Binder mutations against 3-oxoacyl-[acyl-carrier protein] reductase

A phenylalanine on a short helix of the target stands out at this site, ringed by side chains from two helices of the starting binder. The target is 3-oxoacyl-[acyl-carrier protein] reductase, an enzyme of fatty acid synthesis, from the Terrabacteria group, and the binder is a 90-residue minibinder. All structures and mutation effects described here are computed, not measured.

Target sequence: MALADPHNQFDVNVKGVFFTVQKLQGLLNDGASVVLNASAVHEKGSPMGSVYFATKAAVRSFARSLAAELAPRKVRVNVMSPGFVFTDFQAKMGLPPEALDAFAASIRQASPLGREGKPHEIAHAVVFLASDEASFVTGEDLVVDGGYMHV

Starting binder sequence: MKKEDLPFVFEIMMIAQEIELAKEDKEFAKLLMVRFYDVLRKLAEKRGLDTSFIDESKGKVLNDPEGDIEKEMDYMIDAFKELMKRIENQ

The predicted pose of the binder on its target:
Amino acid sequence: MALADPHNQFDVNVKGVFFTVQKLQGLLNDGASVVLNASAVHEKGSPMGSVYFATKAAVRSFARSLAAELAPRKVRVNVMSPGFVFTDFQAKMGLPPEALDAFAASIRQASPLGREGKPHEIAHAVVFLASDEASFVTGEDLVVDGGYMHV
Amino acid sequence: MKKEDLPFVFEIMMIAQEIELAKEDKEFAKLLMVRFYDVLRKLAEKRGLDTSFIDESKGKVLNDPEGDIEKEMDYMIDAFKELMKRIENQ
């Protein structure tokens, strides 16, 4: 992996925090693409010690500000907001049956596509935002959730 | 389990998803793990349960010098299961 190559860095640097992007800003080459993760989990008053750890809304606002600041360098900054994707980690947690039923029912009933997402569906969205095919996309939030949050 | 617990459990499950998706970024994954334990502790406190086992588990994750994310995730799973067991036994 060529860490100096901005296109290869997007896989390493998918981050939802302002502080991490600030640390990497001096390493970004002109034309880089930054993809921030602002998944559906919202921090309501988190005591993690800075404003950029607050809510996903704050992450999205921060991404727009960075997109404007970095645009003269042709650096794009976007957010990817995944919906629910069932993973092995969650399966191993052994959610109580009634909670699992309620959660699954909530996803299927409220989601226009009627299902949870697959890991590769999230990965494809990240690859798109990082690629030159998204060259006119910056300051955006790509929600990949089957319509769950907004429809 | 009570219906009032479900928002905490849903948030815990969504943080777990975020950790799985972000585990290649160890610094960011650690921030998410801190949040995971914070939500666990809030649920335990809401139920009037002792939180020491949560704090002990958090300490093991945060003080892991090897940065073995799979072992760290196992600690988190064990803490969640223990909390669910204690809630059920109330």

That phenylalanine is target Phe89, and its neighbors come from binder helices 1 and 4. Every mutation is made in the binder, and each trial is compared with the working design, the best one up to that point.

1. Leucine 21 to glutamine, with leucine 31 to proline, is expected to give a stronger binder. In helix 1, Leu21 only grazes target Pro82, whereas Gln21 hydrogen bonds to target Asn37, suggesting that an amide suits this polar spot. Position 31, in helix 2, has no consistent target contact before or after. The two effects are not separated, and both mutations enter the working design.

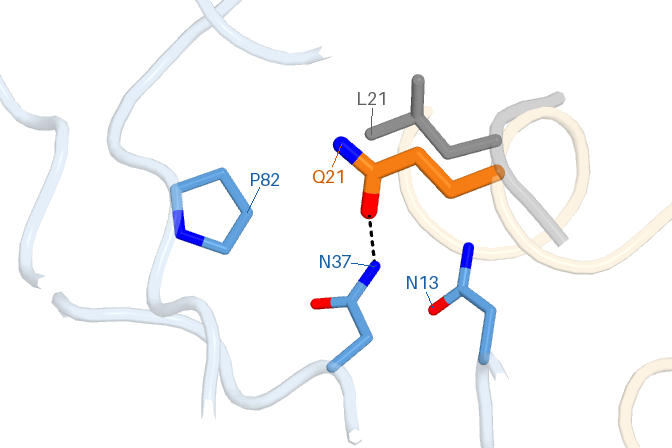
Leucine 21 to glutamine near target Asn13, Asn37 and Pro82, with the old side chain gray, the new one orange and target residues blue. Here and below, any dashes link polar atoms that lie close in one sampled model; the description keeps to bonds found in a majority of the models.

2. Glutamate 20 to aspartate and arginine 35 to methionine leave predicted affinity about the same. The shorter Asp20 keeps the hydrogen bond to target Thr87, losing both a bond to the Phe89 backbone and a close approach to negatively charged Asp88. In helix 2, Met35 rests against target Val51 and Tyr52, where the arginine only brushed Tyr52. The binder repositions, and gains and losses may cancel. Neither mutation is kept.

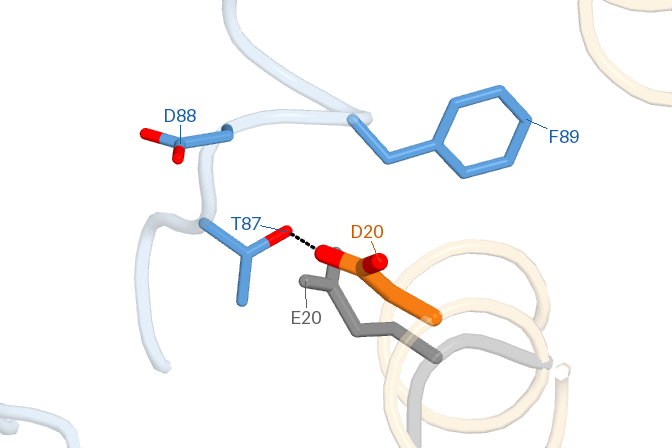
Glutamate 20 to aspartate beside target Thr87, Asp88 and Phe89.

3. With phenylalanine 10 to asparagine and methionine 13 to lysine, both in helix 1, predicted binding is much stronger. Lys13 gives up methionine's contact with target Met93 but keeps those with Gln90, Leu95 and Phe103, and adds a salt bridge to Glu116. Lysine plausibly fits because its hydrocarbon stem lies along nonpolar surface while its charged tip reaches the acid. Asn10 largely gives up the ring's contacts with target Ala102 and Phe103. Credit belongs to the pair, which is carried forward.

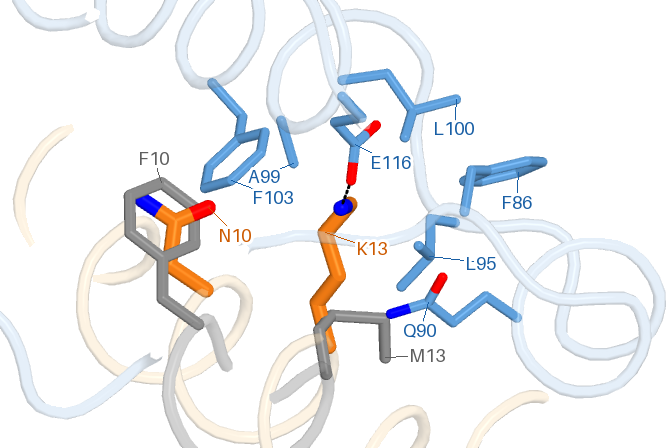
Methionine 13 to lysine and phenylalanine 10 to asparagine among target Gln90, Leu95, Phe103 and Glu116.

4. Methionine 14 to threonine, alanine 16 to glycine and glutamine 17 to glutamate are strongly disfavored by the calculation. Gln17 hydrogen bonds to the backbone of target Gly83 and Val85. Glu17, which cannot donate such bonds, loses them and sits near the like charge of target Glu116. Thr14 trades target Val41 for Phe84, and Gly16 nearly loses target Phe89 and may also loosen helix 1. The binder moves, and the set is rejected.

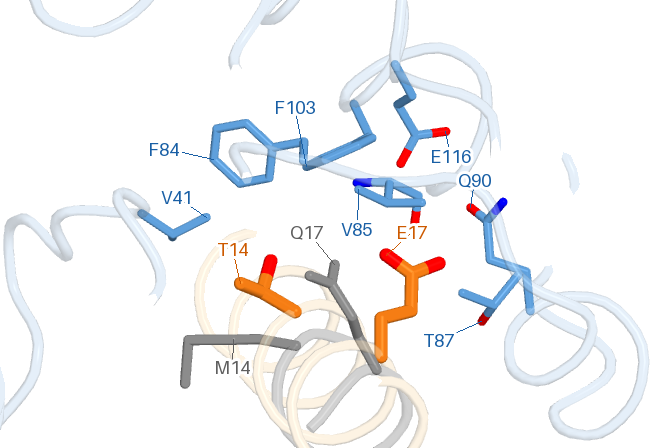
Glutamine 17 to glutamate and methionine 14 to threonine near target Val41, Phe84, Val85 and Glu116.

5. For alanine 16 to isoleucine, glutamine 17 to tryptophan and lysine 23 to glutamate, predicted affinity is far lower. Trp17 spreads over more of the target and bonds to its Gly83 backbone, but not to Val85. Glu23 gains a hydrogen bond to target Asn37. However, Ile16 meets target Met93 instead of Phe89, and binder Ile19 also leaves that ring. The added bulk appears to displace helix 1, and none of the mutations is retained.

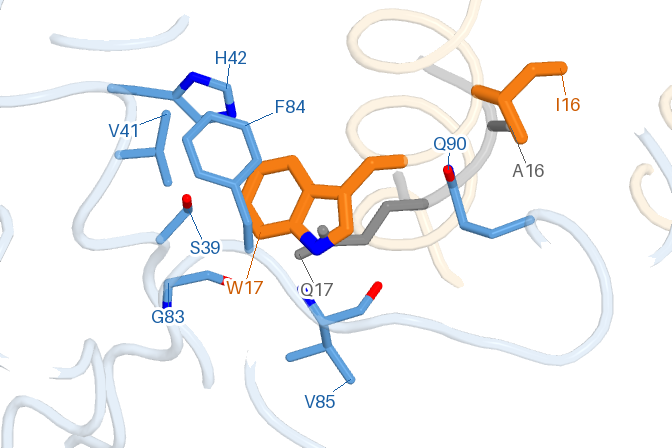
Glutamine 17 to tryptophan and alanine 16 to isoleucine by target Val41, Gly83, Phe84 and Val85.

6. Methionine 1 to lysine, with lysine 81 to tryptophan, is expected to make a much weaker binder. In the working design, the terminal Met1 touches target Pro96, while Lys81 in helix 4 bonds to the backbone of target Lys92 and lies against Met93. A rigid indole may be unable to replace that flexible donor, but the variant cannot be placed reliably, so the cause is uncertain. It is dropped.

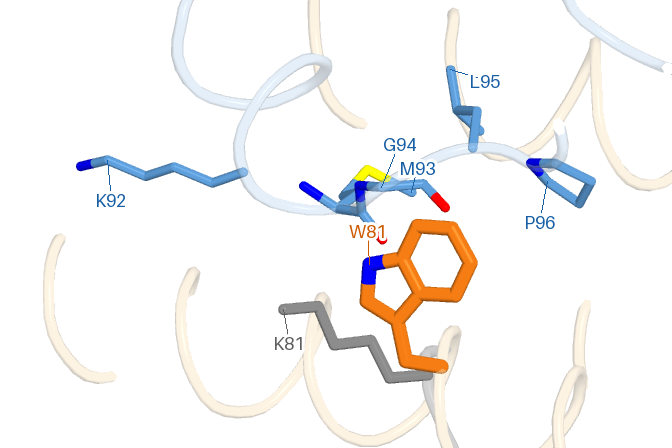
Lysine 81 to tryptophan, overlaid on the earlier design's pose, near target Lys92, Met93 and Gly94.

7. Lysine 13 to phenylalanine and methionine 14 to leucine make predicted binding much weaker. Both add contacts: Phe13 reaches target Phe86 and Met93, and Leu14 extends from target Val41 to His42 and Phe84. The salt bridge to target Glu116 disappears, however. As with the earlier methionine, a purely nonpolar residue at 13 seems to suit the site less than lysine, although Leu14 may share responsibility. The working design stands.

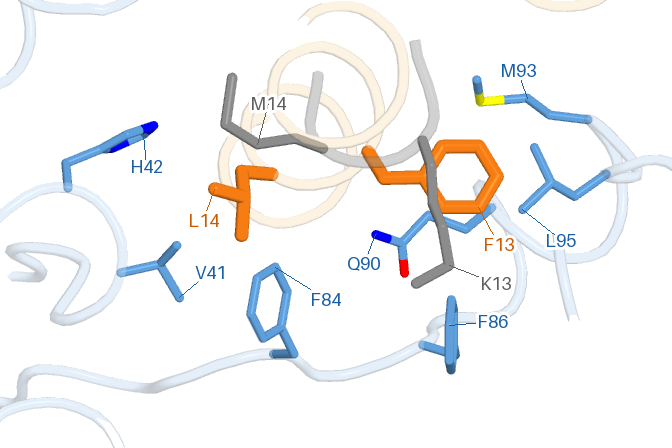
Lysine 13 to phenylalanine and methionine 14 to leucine against target Val41, Phe84, Gln90 and Leu95.

8. The calculation disfavors arginine 35 to leucine combined with phenylalanine 36 to tyrosine. Leu35 stays on target Tyr52 and exchanges Met48 for Val51, while Tyr36 touches target Met93 just as phenylalanine does. The binder settles differently, and its Leu6 and Val9 leave target Ala99. The local contacts do not clearly explain the decline, and the pair is discarded.

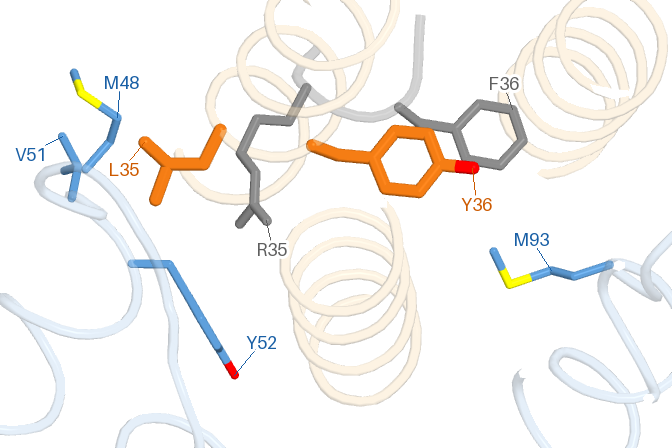
Arginine 35 to leucine and phenylalanine 36 to tyrosine with target Met48, Val51, Tyr52 and Met93.

9. After isoleucine 15 to lysine, glutamate 27 to serine and proline 65 to lysine, predicted affinity is higher. Lys15 in helix 1 and Lys65 in a loop make no lasting target contact, and Ser27 in helix 2 only skims target Lys23. The effect is probably indirect: binder Asn10 now hydrogen bonds to target Glu43, and binder Glu18 moves from target Tyr52 to Ala40 and the Val41 backbone. All three mutations join the working design.

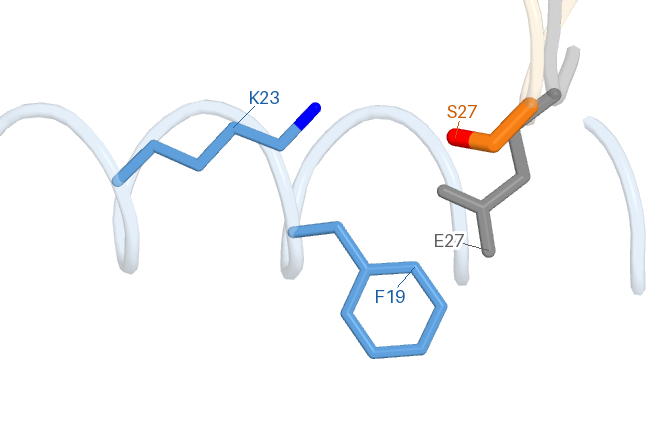
Glutamate 27 to serine near target Phe19 and Lys23.

10. Leucine 32 to phenylalanine, isoleucine 77 to leucine and phenylalanine 80 to leucine yield what is expected to be a far weaker binder. Beforehand, Leu32 in helix 2 meets target Val12. In helix 4, Ile77 fits against target Phe89, Lys92 and Met93, and Phe80 covers Met93, Leu95 and Pro96. The variant has no dependable binding geometry. All three replacements are nonpolar, which suggests that shape matters too. They are not kept.

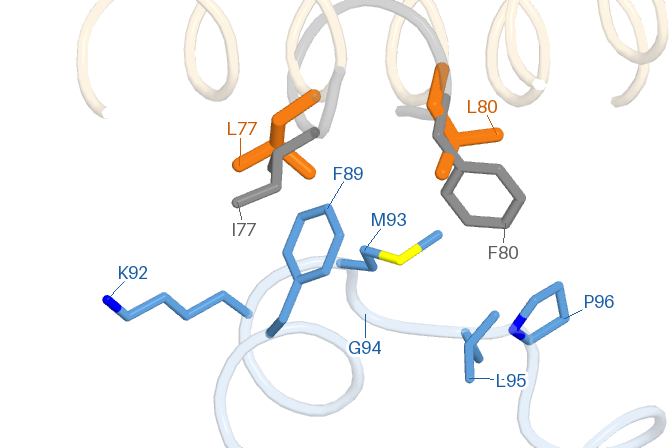
Isoleucine 77 to leucine and phenylalanine 80 to leucine, overlaid on the earlier pose, by target Phe89, Met93 and Leu95.

11. Predicted binding is far weaker with glutamine 17 to lysine and isoleucine 77 to tryptophan. No credible complex emerges, so any explanation rests on the old contacts. Lysine may not reproduce the amide's bonds to the backbone of target Gly83 and Val85, and tryptophan may crowd target Phe89 and Met93. Both are rejected.

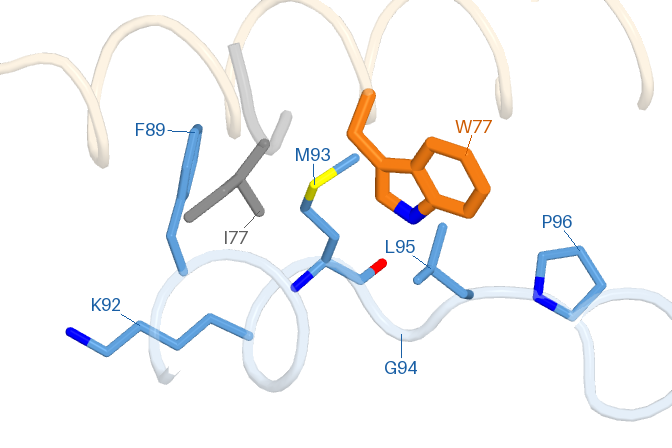
Isoleucine 77 to tryptophan, overlaid on the earlier pose, beside target Phe89, Lys92 and Met93.

12. Glutamine 17 to glutamate, this time with leucine 32 to valine, sharply lowers predicted affinity. The binder's position is unresolved. Glutamate again removes the donor that engages the target's Gly83 and Val85 backbone, a likely cost given trial 4, though the shorter Val32 could also lose target Val12. The working design is unchanged.

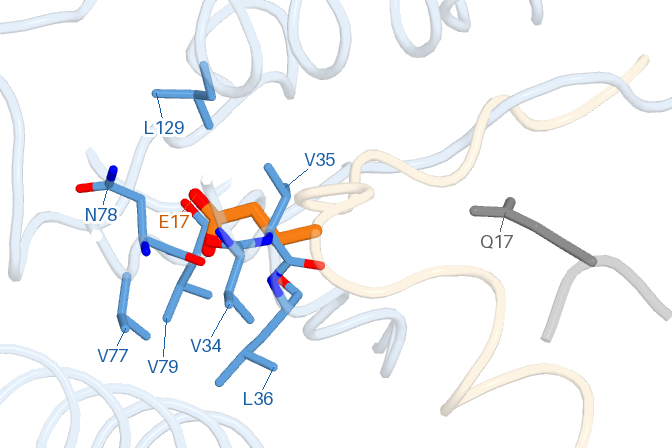
Glutamine 17 to glutamate, overlaid on the earlier pose, with target Val34, Val35, Leu36 and Val79.

13. The combination of glutamate 20 to glutamine, isoleucine 77 to glutamine and phenylalanine 80 to glutamate is heavily disfavored by the calculation. Gln20 could in principle keep the bond to target Thr87 without repelling Asp88, but no trustworthy arrangement is found. Polar groups at 77 and 80, facing the nonpolar patch around target Met93, are the likelier problem. The variant is set aside.

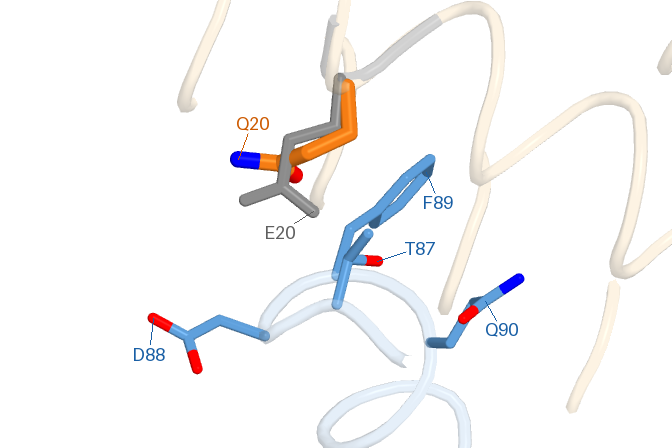
Glutamate 20 to glutamine, overlaid on the earlier pose, near target Thr87, Asp88 and Phe89.

14. With isoleucine 12 to valine, arginine 35 to glutamine and isoleucine 77 to tyrosine, the design is expected to be a much weaker binder. Its placement is again uncertain. In the working design, Ile12 only grazes target Met93, and Arg35 target Asp5 and Gln9. Suspicion therefore falls on Tyr77, which may fit poorly between target Phe89 and Met93. None is carried forward.

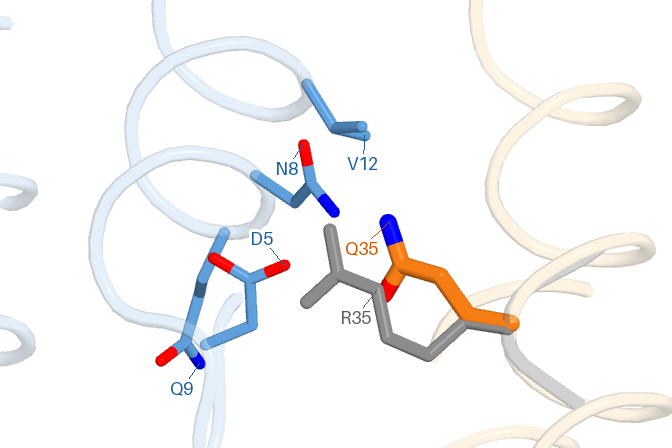
Arginine 35 to glutamine, overlaid on the earlier pose, near target Asp5, Gln9 and Val12.

15. Proline 7 to arginine and phenylalanine 80 to leucine leave predicted affinity much lower. Pro7 in helix 1 only brushes target Leu3, and Arg7 finds no regular partner. Leu80 keeps target Met93 but no longer reaches Leu95 or Pro96, while binder Gln17 and Glu20 lose target Thr87. The smaller side chain at 80 is a plausible cause, though it is not tested alone. Both mutations are dropped.

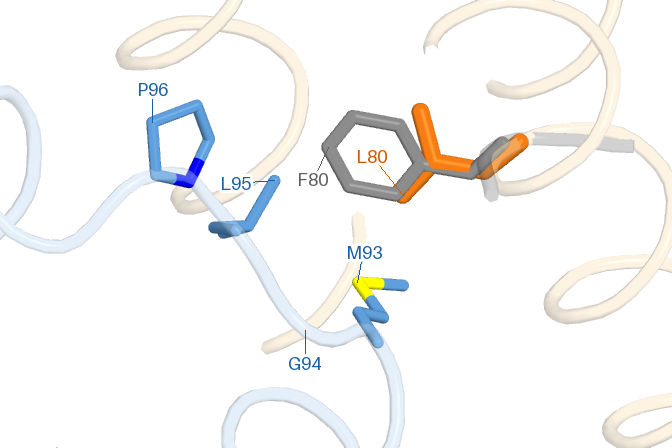
Phenylalanine 80 to leucine against target Met93, Gly94, Leu95 and Pro96.

The best design overall comes from trial 9 and carries the mutations of trials 1, 3 and 9. Its modelled interface is confident, and its predicted binding is far stronger than that of the starting binder.

Final binder sequence: MKKEDLPFVNEIKMKAQEIEQAKEDKSFAKPLMVRFYDVLRKLAEKRGLDTSFIDESKGKVLNDKEGDIEKEMDYMIDAFKELMKRIENQ

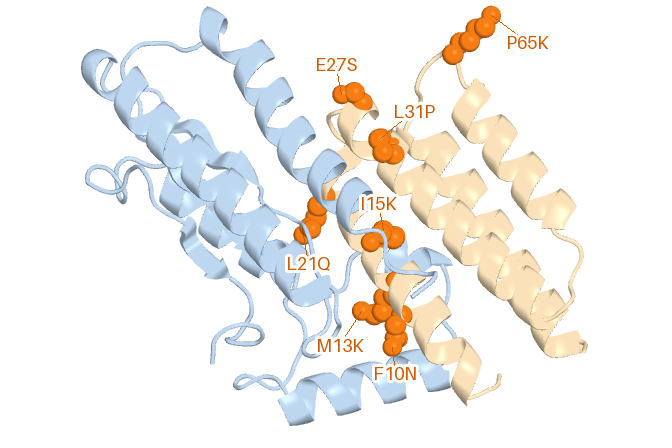
The final complex, with the target pale blue, the binder pale orange and side chains that differ from the start as orange spheres.

The predictions favor a binder that combines specific polar contacts from helix 1 with a closely fitted nonpolar face on helix 4, although no mutation is tested alone. In helix 1, they favor lysine at 13 to reach target Glu116, glutamine at 17 to bond to the Gly83 and Val85 backbone, and a small alanine at 16 against Phe89. An acid of either length appears tolerable at 20, beside target Thr87, and polar amides are accommodated at 10 and 21. In helix 4, the preferred residues are isoleucine at 77 against target Phe89 and Met93, phenylalanine at 80 across Met93, Leu95 and Pro96, and lysine at 81 by the Lys92 backbone. The calculations argue against charge or bulk at 17, an aromatic ring at 13, reshaping 77, and a smaller or charged residue at 80. Extra nonpolar contact is not favored where it comes at the cost of the salt bridge or the fit around target Phe89.